# A minibinder against a VOC domain-containing protein

The target was a VOC domain-containing protein from Bacteroidota.

Target sequence: MRKIEHIGIAVKNLETSNQLFEKLLGTPAYKMEEVASEGVKTSFFMNGPNKIELLEATNPDSPIAKFLEKKGEGIHHIAFDVEDIVSEIARLKEEGFTVLNETPKKGADNKLVAFLHPKGTNGVLVELCQEIRE

Starting binder: SSYWAQLMVFTLLMIKGDDNEEFRDFLREMKELASKADELDEAEIEEIKDEIHDFIKKFQPNMSEESGDEAAEALFDYLKNQ

A model of the two together, with the target as the first chain:
């Protein structure tokens, strides 16, 4: 693993939390995205080489809404940037982690992604991401 | 997008996988079917993915068909490799 690529944080209200994180980080969100089909709206903040992503549910059936009901506001997932996701998946399996999708799939921002089962990582959903080279 | 579909279905797995009896029982059933995937033809595999899609839709009724297909693919791959 090379660095934290982003941290996703589940929040009840983006308008309120955008103002809060703008104060905290000293910069406004650089992008907002709604994925209505997945019931999520996201604000994106830069913090040095890392991103902070705030996640709001857009309807009560969203998995983010269910996360908020069970766990409250807080860290939803942590994504790590990796140089070679295939090799990293193999290494993590040897270390005894449960990889949810062993064949990496295309993710956001032109990246390959995989996830680890949170039971093996203290209840935190861990994401691996690799930039797709052109 | 495949990313959001994956993130959302794995969010459901994280929240419901142990604590919701219906979700847990469905995963057990589908795991048994998916573990035999190497013995199945493509049409039989697609039937399993369609069942997974319909089940996920119970928890995400506003999910698009495309998002549902991607979520079912992701969950199937997980279950196949357990």
């Amino acid at each position: 693993m090379r660095k934290i690529e982003h941290i996703g944080i589940a929040v009840k209200n983006l308008e309120t939390s955008n103002q809060l994180f703008e104060k905290l980080l000293g910069t406004p969100a650089y992008k907002m995205e709604e994925v209505a089909s997945e019931g999520v709206k996201t604000s994106f903040f830069m913090n040095g080489p890392n991103k902070i992503e705030l996640l709001e549910a857009t309807n009560p059936d969203s998995p983010i809404a269910k996360f908020l009901e069970k766990k409250g506001e807080g860290i939803h997932h942590i994504a790590f940037d990796v140089e070679d996701i295939v090799s990293e998946i193999a290494r993590l399996k040897e270390e005894g982690f449960t990889v949810l999708n062993e064949t990496p799939k295309k993710g956001a921002d032109n990246k390959l992604v995989a996830f680890l089962h949170p039971k093996g990582t203290n209840g935190v959903l861990v994401e691996l991401c690799q930039e797709i080279r052109e | 997008s495949s990313y959001w579909a994956q993130l959302m279905v794995f969010t459901l797995l994280m929240i419901k996988g142990d604590d919701n009896e219906e979700f847990r029982d469905f995963l057990r059933e589908m795991k048994e079917l998916a573990s035999k995937a190497d013995e199945l033809d493509e049409a039989e595999i697609e039937e399993i993915k369609d069942e997974i899609h319909d089940f996920i839709k119970k928890f995400q009724p506003n999910m698009s068909e495309e998002s549902g297909d991607e979520a079912a693919e992701a969950l199937f791959d997980y279950l196949k490799n357990q």

All structures and binding effects described here were computed, and none was measured.

## The first helix and its flanks

The first design, M14W, made the predicted interaction stronger than that of the starting binder. Met14, in the first helix, had rested against target Phe67, Pro118 and Leu125. Tryptophan kept those partners and also reached target Lys71, His76 and Gly123, so its broad indole probably filled space that methionine had left open. This design became the incumbent.

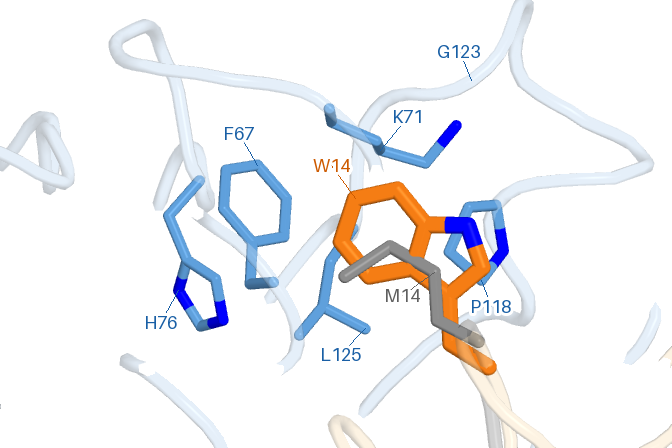
M14W, with the old side chain in gray, the new one in orange, and target Phe67, Lys71, His76, Pro118, Gly123 and Leu125 in blue. Here and below, any dashes link polar atoms that lie close in one sampled model; the text goes by what most predictions agree on, which may be fewer bonds.

With W4F/L7Q/D18L/D19N in the first helix, the binder was predicted to bind far worse than the incumbent. It could not be placed reliably, so its new contacts were unknown. The substitutions shrank the ring beside target Val35 and Leu55, made the partner of target Phe115 polar, and removed the charges paired with target Lys119 and Lys70. Any of these could have contributed.

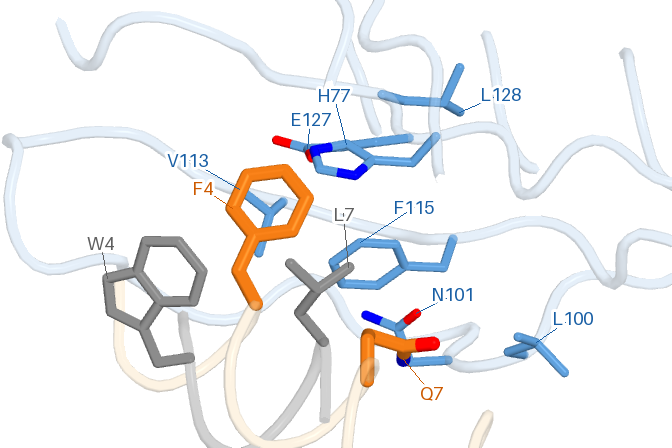
W4F/L7Q laid onto the earlier design's pose, with target His77, Val113, Phe115 and Glu127.

The prediction for D19Q/N81L was a loss of binding. The salt bridge from binder Asp19 to target Lys70 became a neutral hydrogen bond, and binder Ile15 lost its backbone hydrogen bond with that lysine. In the fourth helix, Leu81 lay against target Glu102 as asparagine had, while binder Glu73 lost its salt bridge to target Lys105. Poorer charge pairing was a plausible cause.

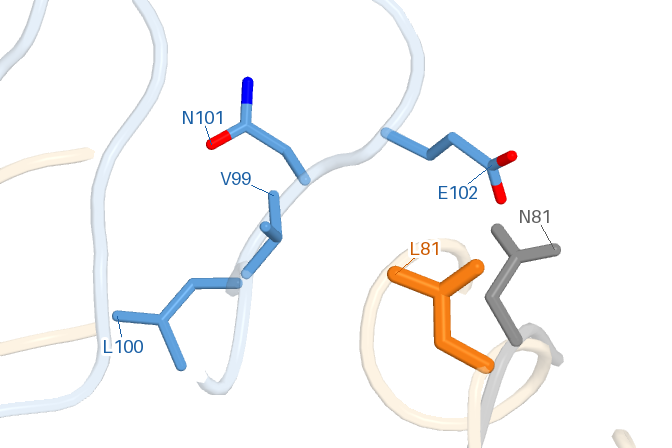
N81L beside target Val99, Leu100, Asn101 and Glu102.

## The strand face around target Lys105 and Phe115

Given Q6M/L13M, the binder was expected to bind better, and this design became the incumbent. Gln6 had leaned on target Lys105, whereas Met6 also reached target Asn101 and Phe115, where a flexible nonpolar chain could cover the aromatic ring. Met13, farther along the first helix, only grazed target Leu100 and His117. The contacts pointed toward Met6, although neither substitution was tested alone.

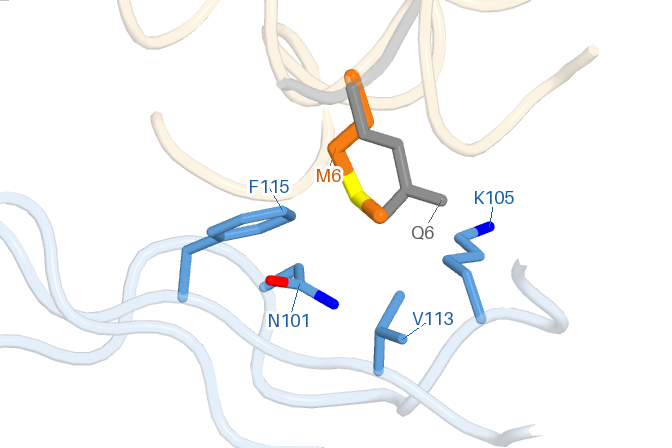
Q6M among target Asn101, Lys105, Val113 and Phe115.

According to the calculation, M6Q/N81K likely diminished binding. The restored Gln6 formed a hydrogen bond to target Asn101 but gave up target Phe115, and binder Ser2 lost its hydrogen bond to the backbone of target Lys106. Lys81 touched target Glu102 without forming a salt bridge. This fitted a preference for methionine over glutamine at binder position 6, though the lysine may have shared the blame.

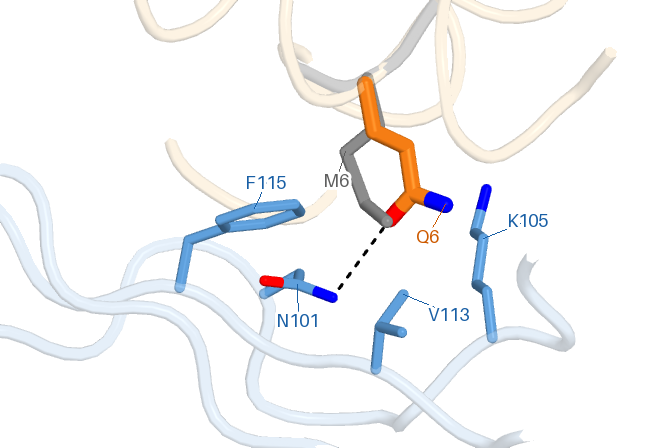
M6Q with target Asn101, Lys105, Val113 and Phe115.

## The edges at target Glu38 and Leu100

Relative to the incumbent, S67T/Y78H in the fourth helix weakened the modelled association. Locally both looked reasonable: Thr67 kept the hydrogen bond to target Glu38, and His78 stayed against target Leu100 while adding a hydrogen bond to its backbone. The cost may have fallen on the first helix, where binder Trp4, Met8 and Thr11 lost their packing against target Leu55, Ile64 and His76, respectively.

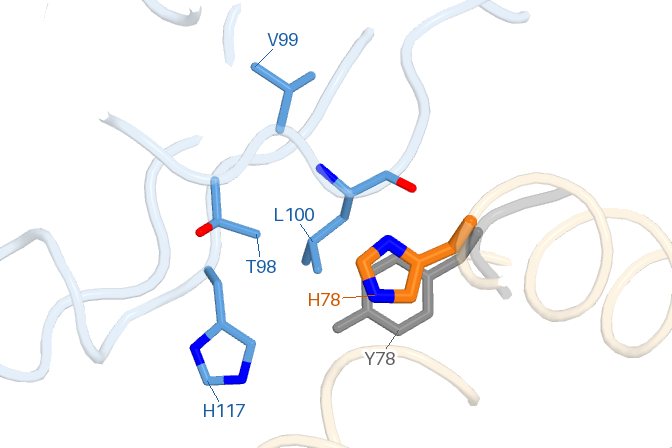
Y78H near target Thr98, Val99, Leu100 and His117.

S2E/W4F, at the start of the first helix, made the predicted interaction weaker. Glu2 lacked serine's hydrogen bond to the backbone of target Lys106. Phe4 still met target Val35, Glu38 and Val40, but the smaller ring fell short of target Leu55. Binder Glu70 also came close to target Glu38, possibly adding repulsion to these losses.

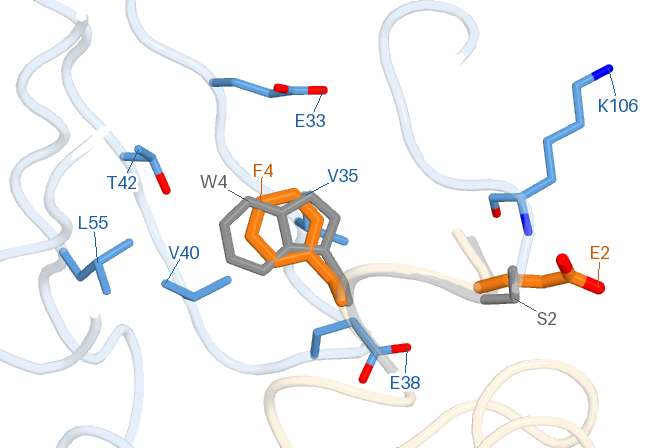
S2E/W4F with target Val35, Glu38, Val40, Leu55 and Lys106.

## The centre, from target Pro63 to Phe115

With M8F/F10Y/Y78F/N81E in place, computed binding was far worse. Phe8 exchanged methionine's contact with target Ile64 for one with target Glu38, and Tyr10 lost phenylalanine's contact with target Asn101. Phe78 remained on target Leu100. Glu81 made a hydrogen bond to the backbone of target Glu102 but brought like charges together. Both disturbed packing and repulsion could have mattered.

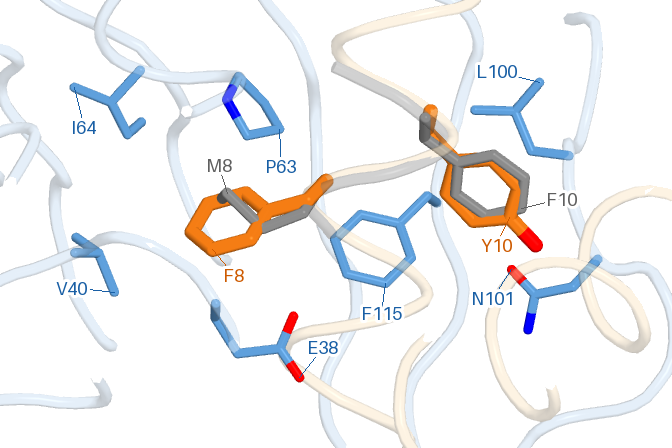
M8F/F10Y with target Glu38, Pro63, Ile64, Leu100, Asn101 and Phe115.

The prediction for F10Y/L12F/Q60D/E73V was a large loss. Tyr10 again missed target Asn101, and Phe12 found no partners beyond leucine's, target Pro63 and Lys66. In the binder's loop, Asp60 only skimmed target Pro63, where glutamine had rested, while Val73 remained marginal. Target Lys66 lost its backbone hydrogen bond with binder Phe59 and now had the like charge of binder Lys16 nearby. No single cause could be separated out.

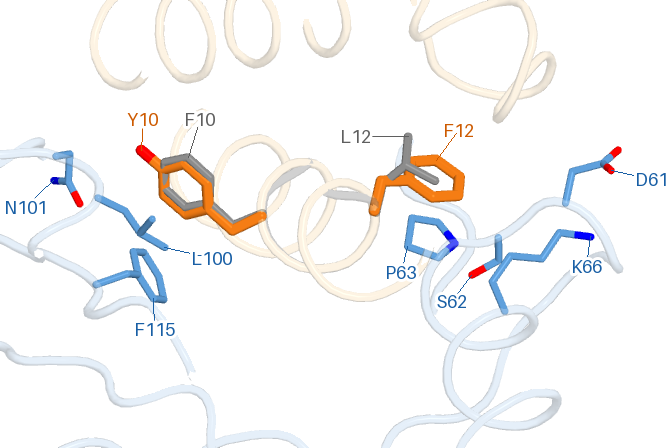
F10Y/L12F with target Pro63, Lys66, Leu100, Asn101 and Phe115.

Given T11G alone, the binder was expected to bind far worse. Thr11, midway along the first helix, had fitted against target Pro63 and His76 and formed a hydrogen bond to the histidine. Glycine could do neither, and nearby binder residues lost contacts with target Asn101 and Pro63. Threonine probably helped seat the helix, which glycine's flexibility may also have loosened.

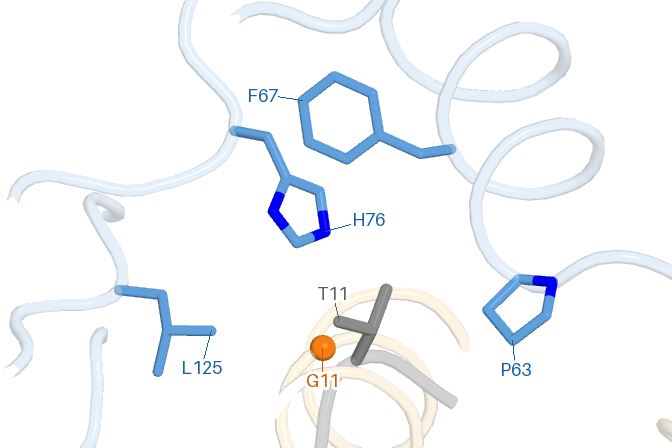
T11G facing target Pro63, Phe67, His76 and Leu125.

By the calculation, A5F/L7W/Q60R/Y78Q greatly diminished binding, and no dependable arrangement of the complex emerged. Leu7 had sat against target His76 and Phe115, where tryptophan may have been too bulky. That remained a guess, since the design also enlarged the peripheral Ala5 and replaced the residues resting on target Pro63 and Leu100.

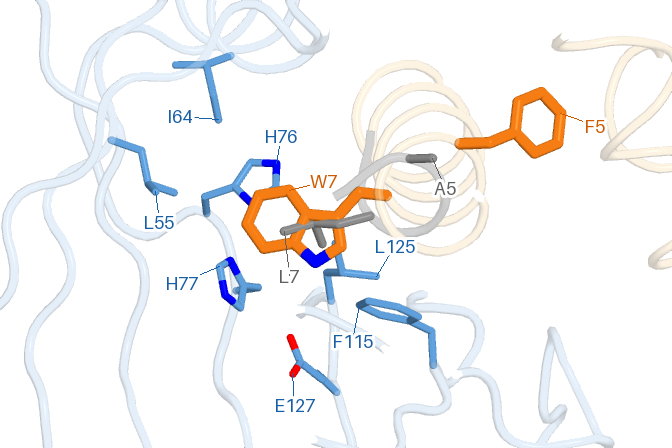
A5F/L7W with target Leu55, Ile64, His76, His77 and Phe115.

On its own, Y78Q weakened the modelled association relative to the incumbent. Glutamine still touched target Leu100, but a polar amide probably covered that leucine less well than an aromatic ring. Farther away, target Lys66 again lost its hydrogen bond with binder Phe59 and lay near binder Lys16. The milder loss suggested that Y78Q did not fully account for the preceding design's result.

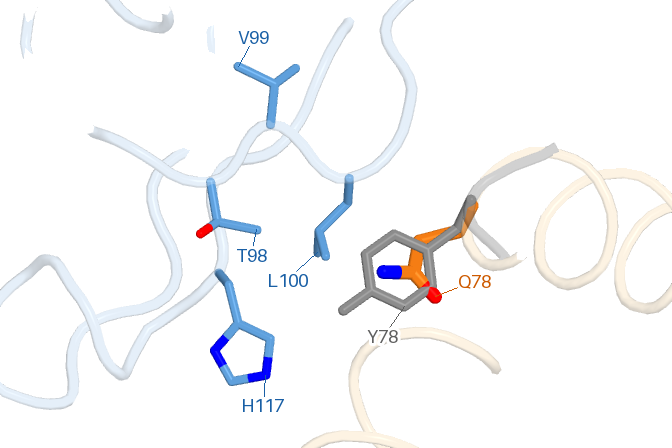
Y78Q beside target Thr98, Val99, Leu100 and His117.

## The rim from target Asp61 to Lys70

K16Y/F59I/Q60N/E70D made the predicted interaction stronger, and this design became the incumbent. Lys16 had lain against target Lys66, whereas Tyr16 reached target Lys70 as well, plausibly offering a neutral ring to the lysines' aliphatic stems. Ile59 and Asn60 largely let go of target Lys66 and Pro63, and Asp70, like the glutamate before it, had no steady partner. Binder Thr11, Met13 and Trp14 gained contacts with target Phe67, Leu100 and His76, respectively. The first helix may have settled better, but the credit belonged to the whole set.

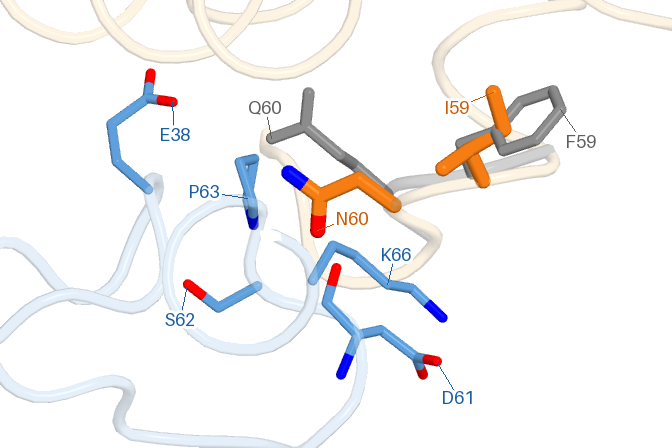
F59I/Q60N with target Asp61, Ser62, Pro63 and Lys66.

With L7F/M8F/Y16F/I59Q in place, the binder was predicted to bind far worse than the new incumbent. Phe7 traded leucine's contacts with target His77 and Phe115 for target Pro63 and Ile64, while Phe8 lost that isoleucine. Phe16 no longer reached target Lys70, and Gln59 stayed marginal. Binder Ser2 and Trp4 also lost contacts, suggesting that the added rings displaced the start of the helix.

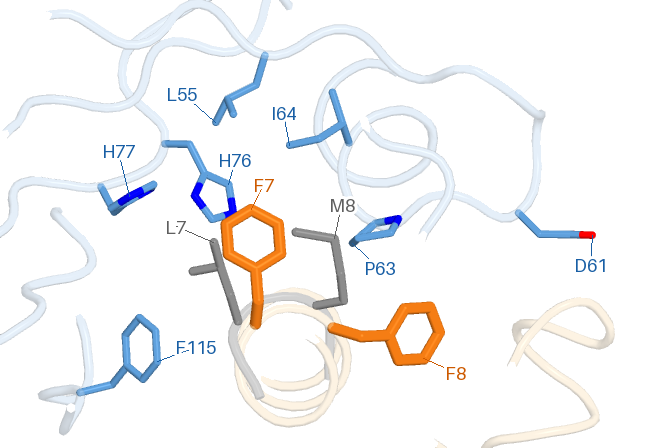
L7F/M8F with target Pro63, Ile64, His76, His77 and Phe115.

## The surface around target Phe115 and His117

The prediction for M6L/D18F/I59M/P61A was a large loss. Leu6 and Ala61 kept their predecessors' partners, and Met59 gained a backbone hydrogen bond with target Lys66. Phe18, however, replaced a salt bridge to target Lys119 with packing against target His117, and binder Leu12 and Ile15 lost contacts with the target's rim lysines. The visible damage thus lay late in the first helix, though a poorer fit of branched Leu6 could not be excluded.

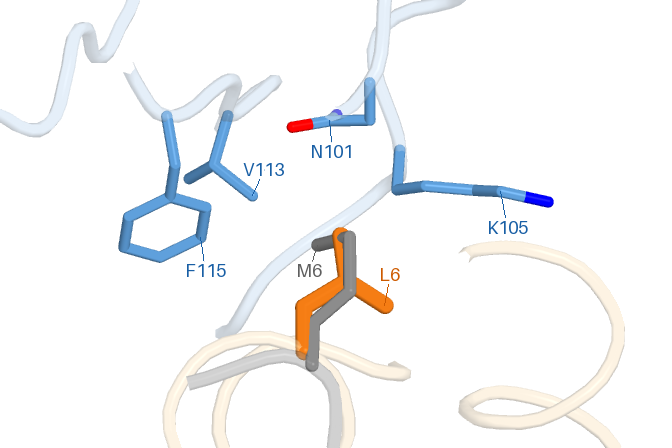
M6L among target Asn101, Lys105, Val113 and Phe115.

Given F10L alone, the binder was expected to bind far worse. Leucine kept target Leu100 and Phe115, lost target Asn101, and picked up target His117 and Leu125. Binder Ser2, Met8 and Leu12 lost contacts with target Lys106, Ile64 and Pro63, respectively. The local contacts hardly explained so large a drop, but phenylalanine's particular shape may have held the whole helix in register.

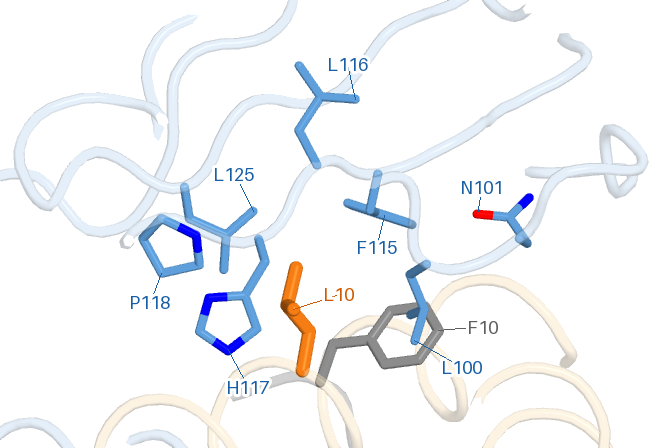
F10L with target Leu100, Asn101, Phe115, His117 and Leu125.

According to the calculation, Y3N/L7Q/M13D/S67Q sharply diminished binding, leaving no trustworthy placement to inspect. Tyr3 had covered target Gly107, Val113 and Phe115 and formed a hydrogen bond to target Glu127. Leu7 and Met13 had met target Phe115 and Leu100, and binder Ser67 had bonded to target Glu38. Making so much of the helix's nonpolar face polar probably removed much of the drive to bury it.

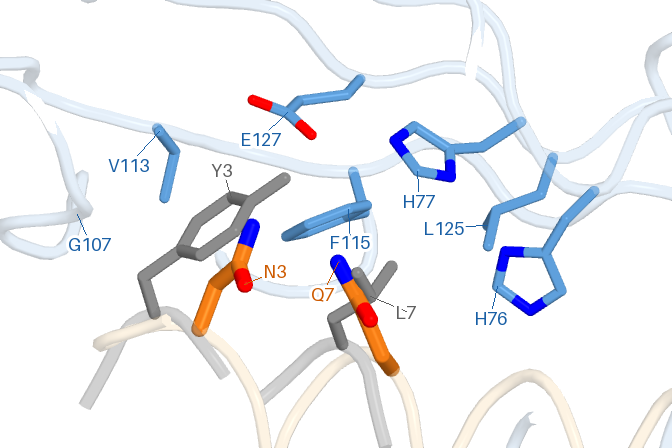
Y3N/L7Q with target His76, His77, Val113, Phe115 and Glu127.

## The whole interface

The best design carried M14W, Q6M/L13M and K16Y/F59I/Q60N/E70D. It was predicted to bind far better than the starting binder, and its interface was modelled with confidence.

Final binder: SSYWAMLMVFTLMWIYGDDNEEFRDFLREMKELASKADELDEAEIEEIKDEIHDFIKKINPNMSEESGDDAAEALFDYLKNQ

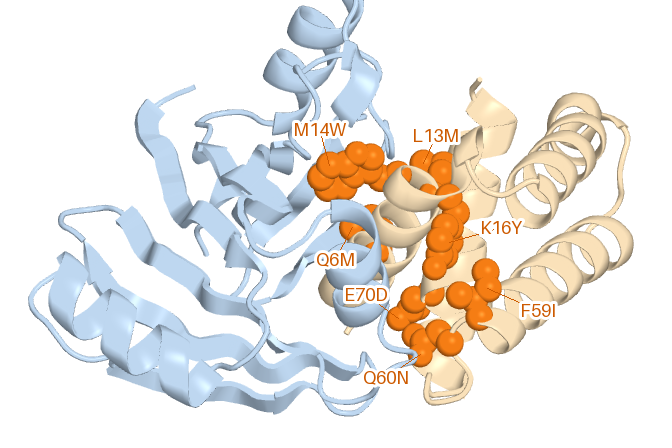
The final complex, with the target in pale blue, the binder in pale orange, and side chains that differ from the start as orange spheres.

The predictions favored an interface carried by the binder's first helix. Single substitutions gave the clearest preferences: tryptophan over methionine at binder position 14, phenylalanine over leucine at 10, hydrogen-bonding threonine over glycine at 11 and, in the fourth helix, tyrosine over glutamine at 78.

Grouped substitutions gave more tentative support to aromatic Tyr3 and Trp4, flexible Met6 and Met8, and a medium-sized nonpolar Leu7. Around that core, the favored binder used Ser2 to bond with the target backbone, laid Tyr16 against target Lys66 and Lys70, and paired Asp18 and Asp19 with target Lys119 and Lys70.

The predictions went against designs that put polar or aromatic residues at binder position 7, phenylalanine at 8 or tyrosine at 10, removed those aspartates, or brought like charges together. They favored a closely fitted nonpolar helix face, with its added bulk at position 14 and acidic partners for the target's lysines at its edge.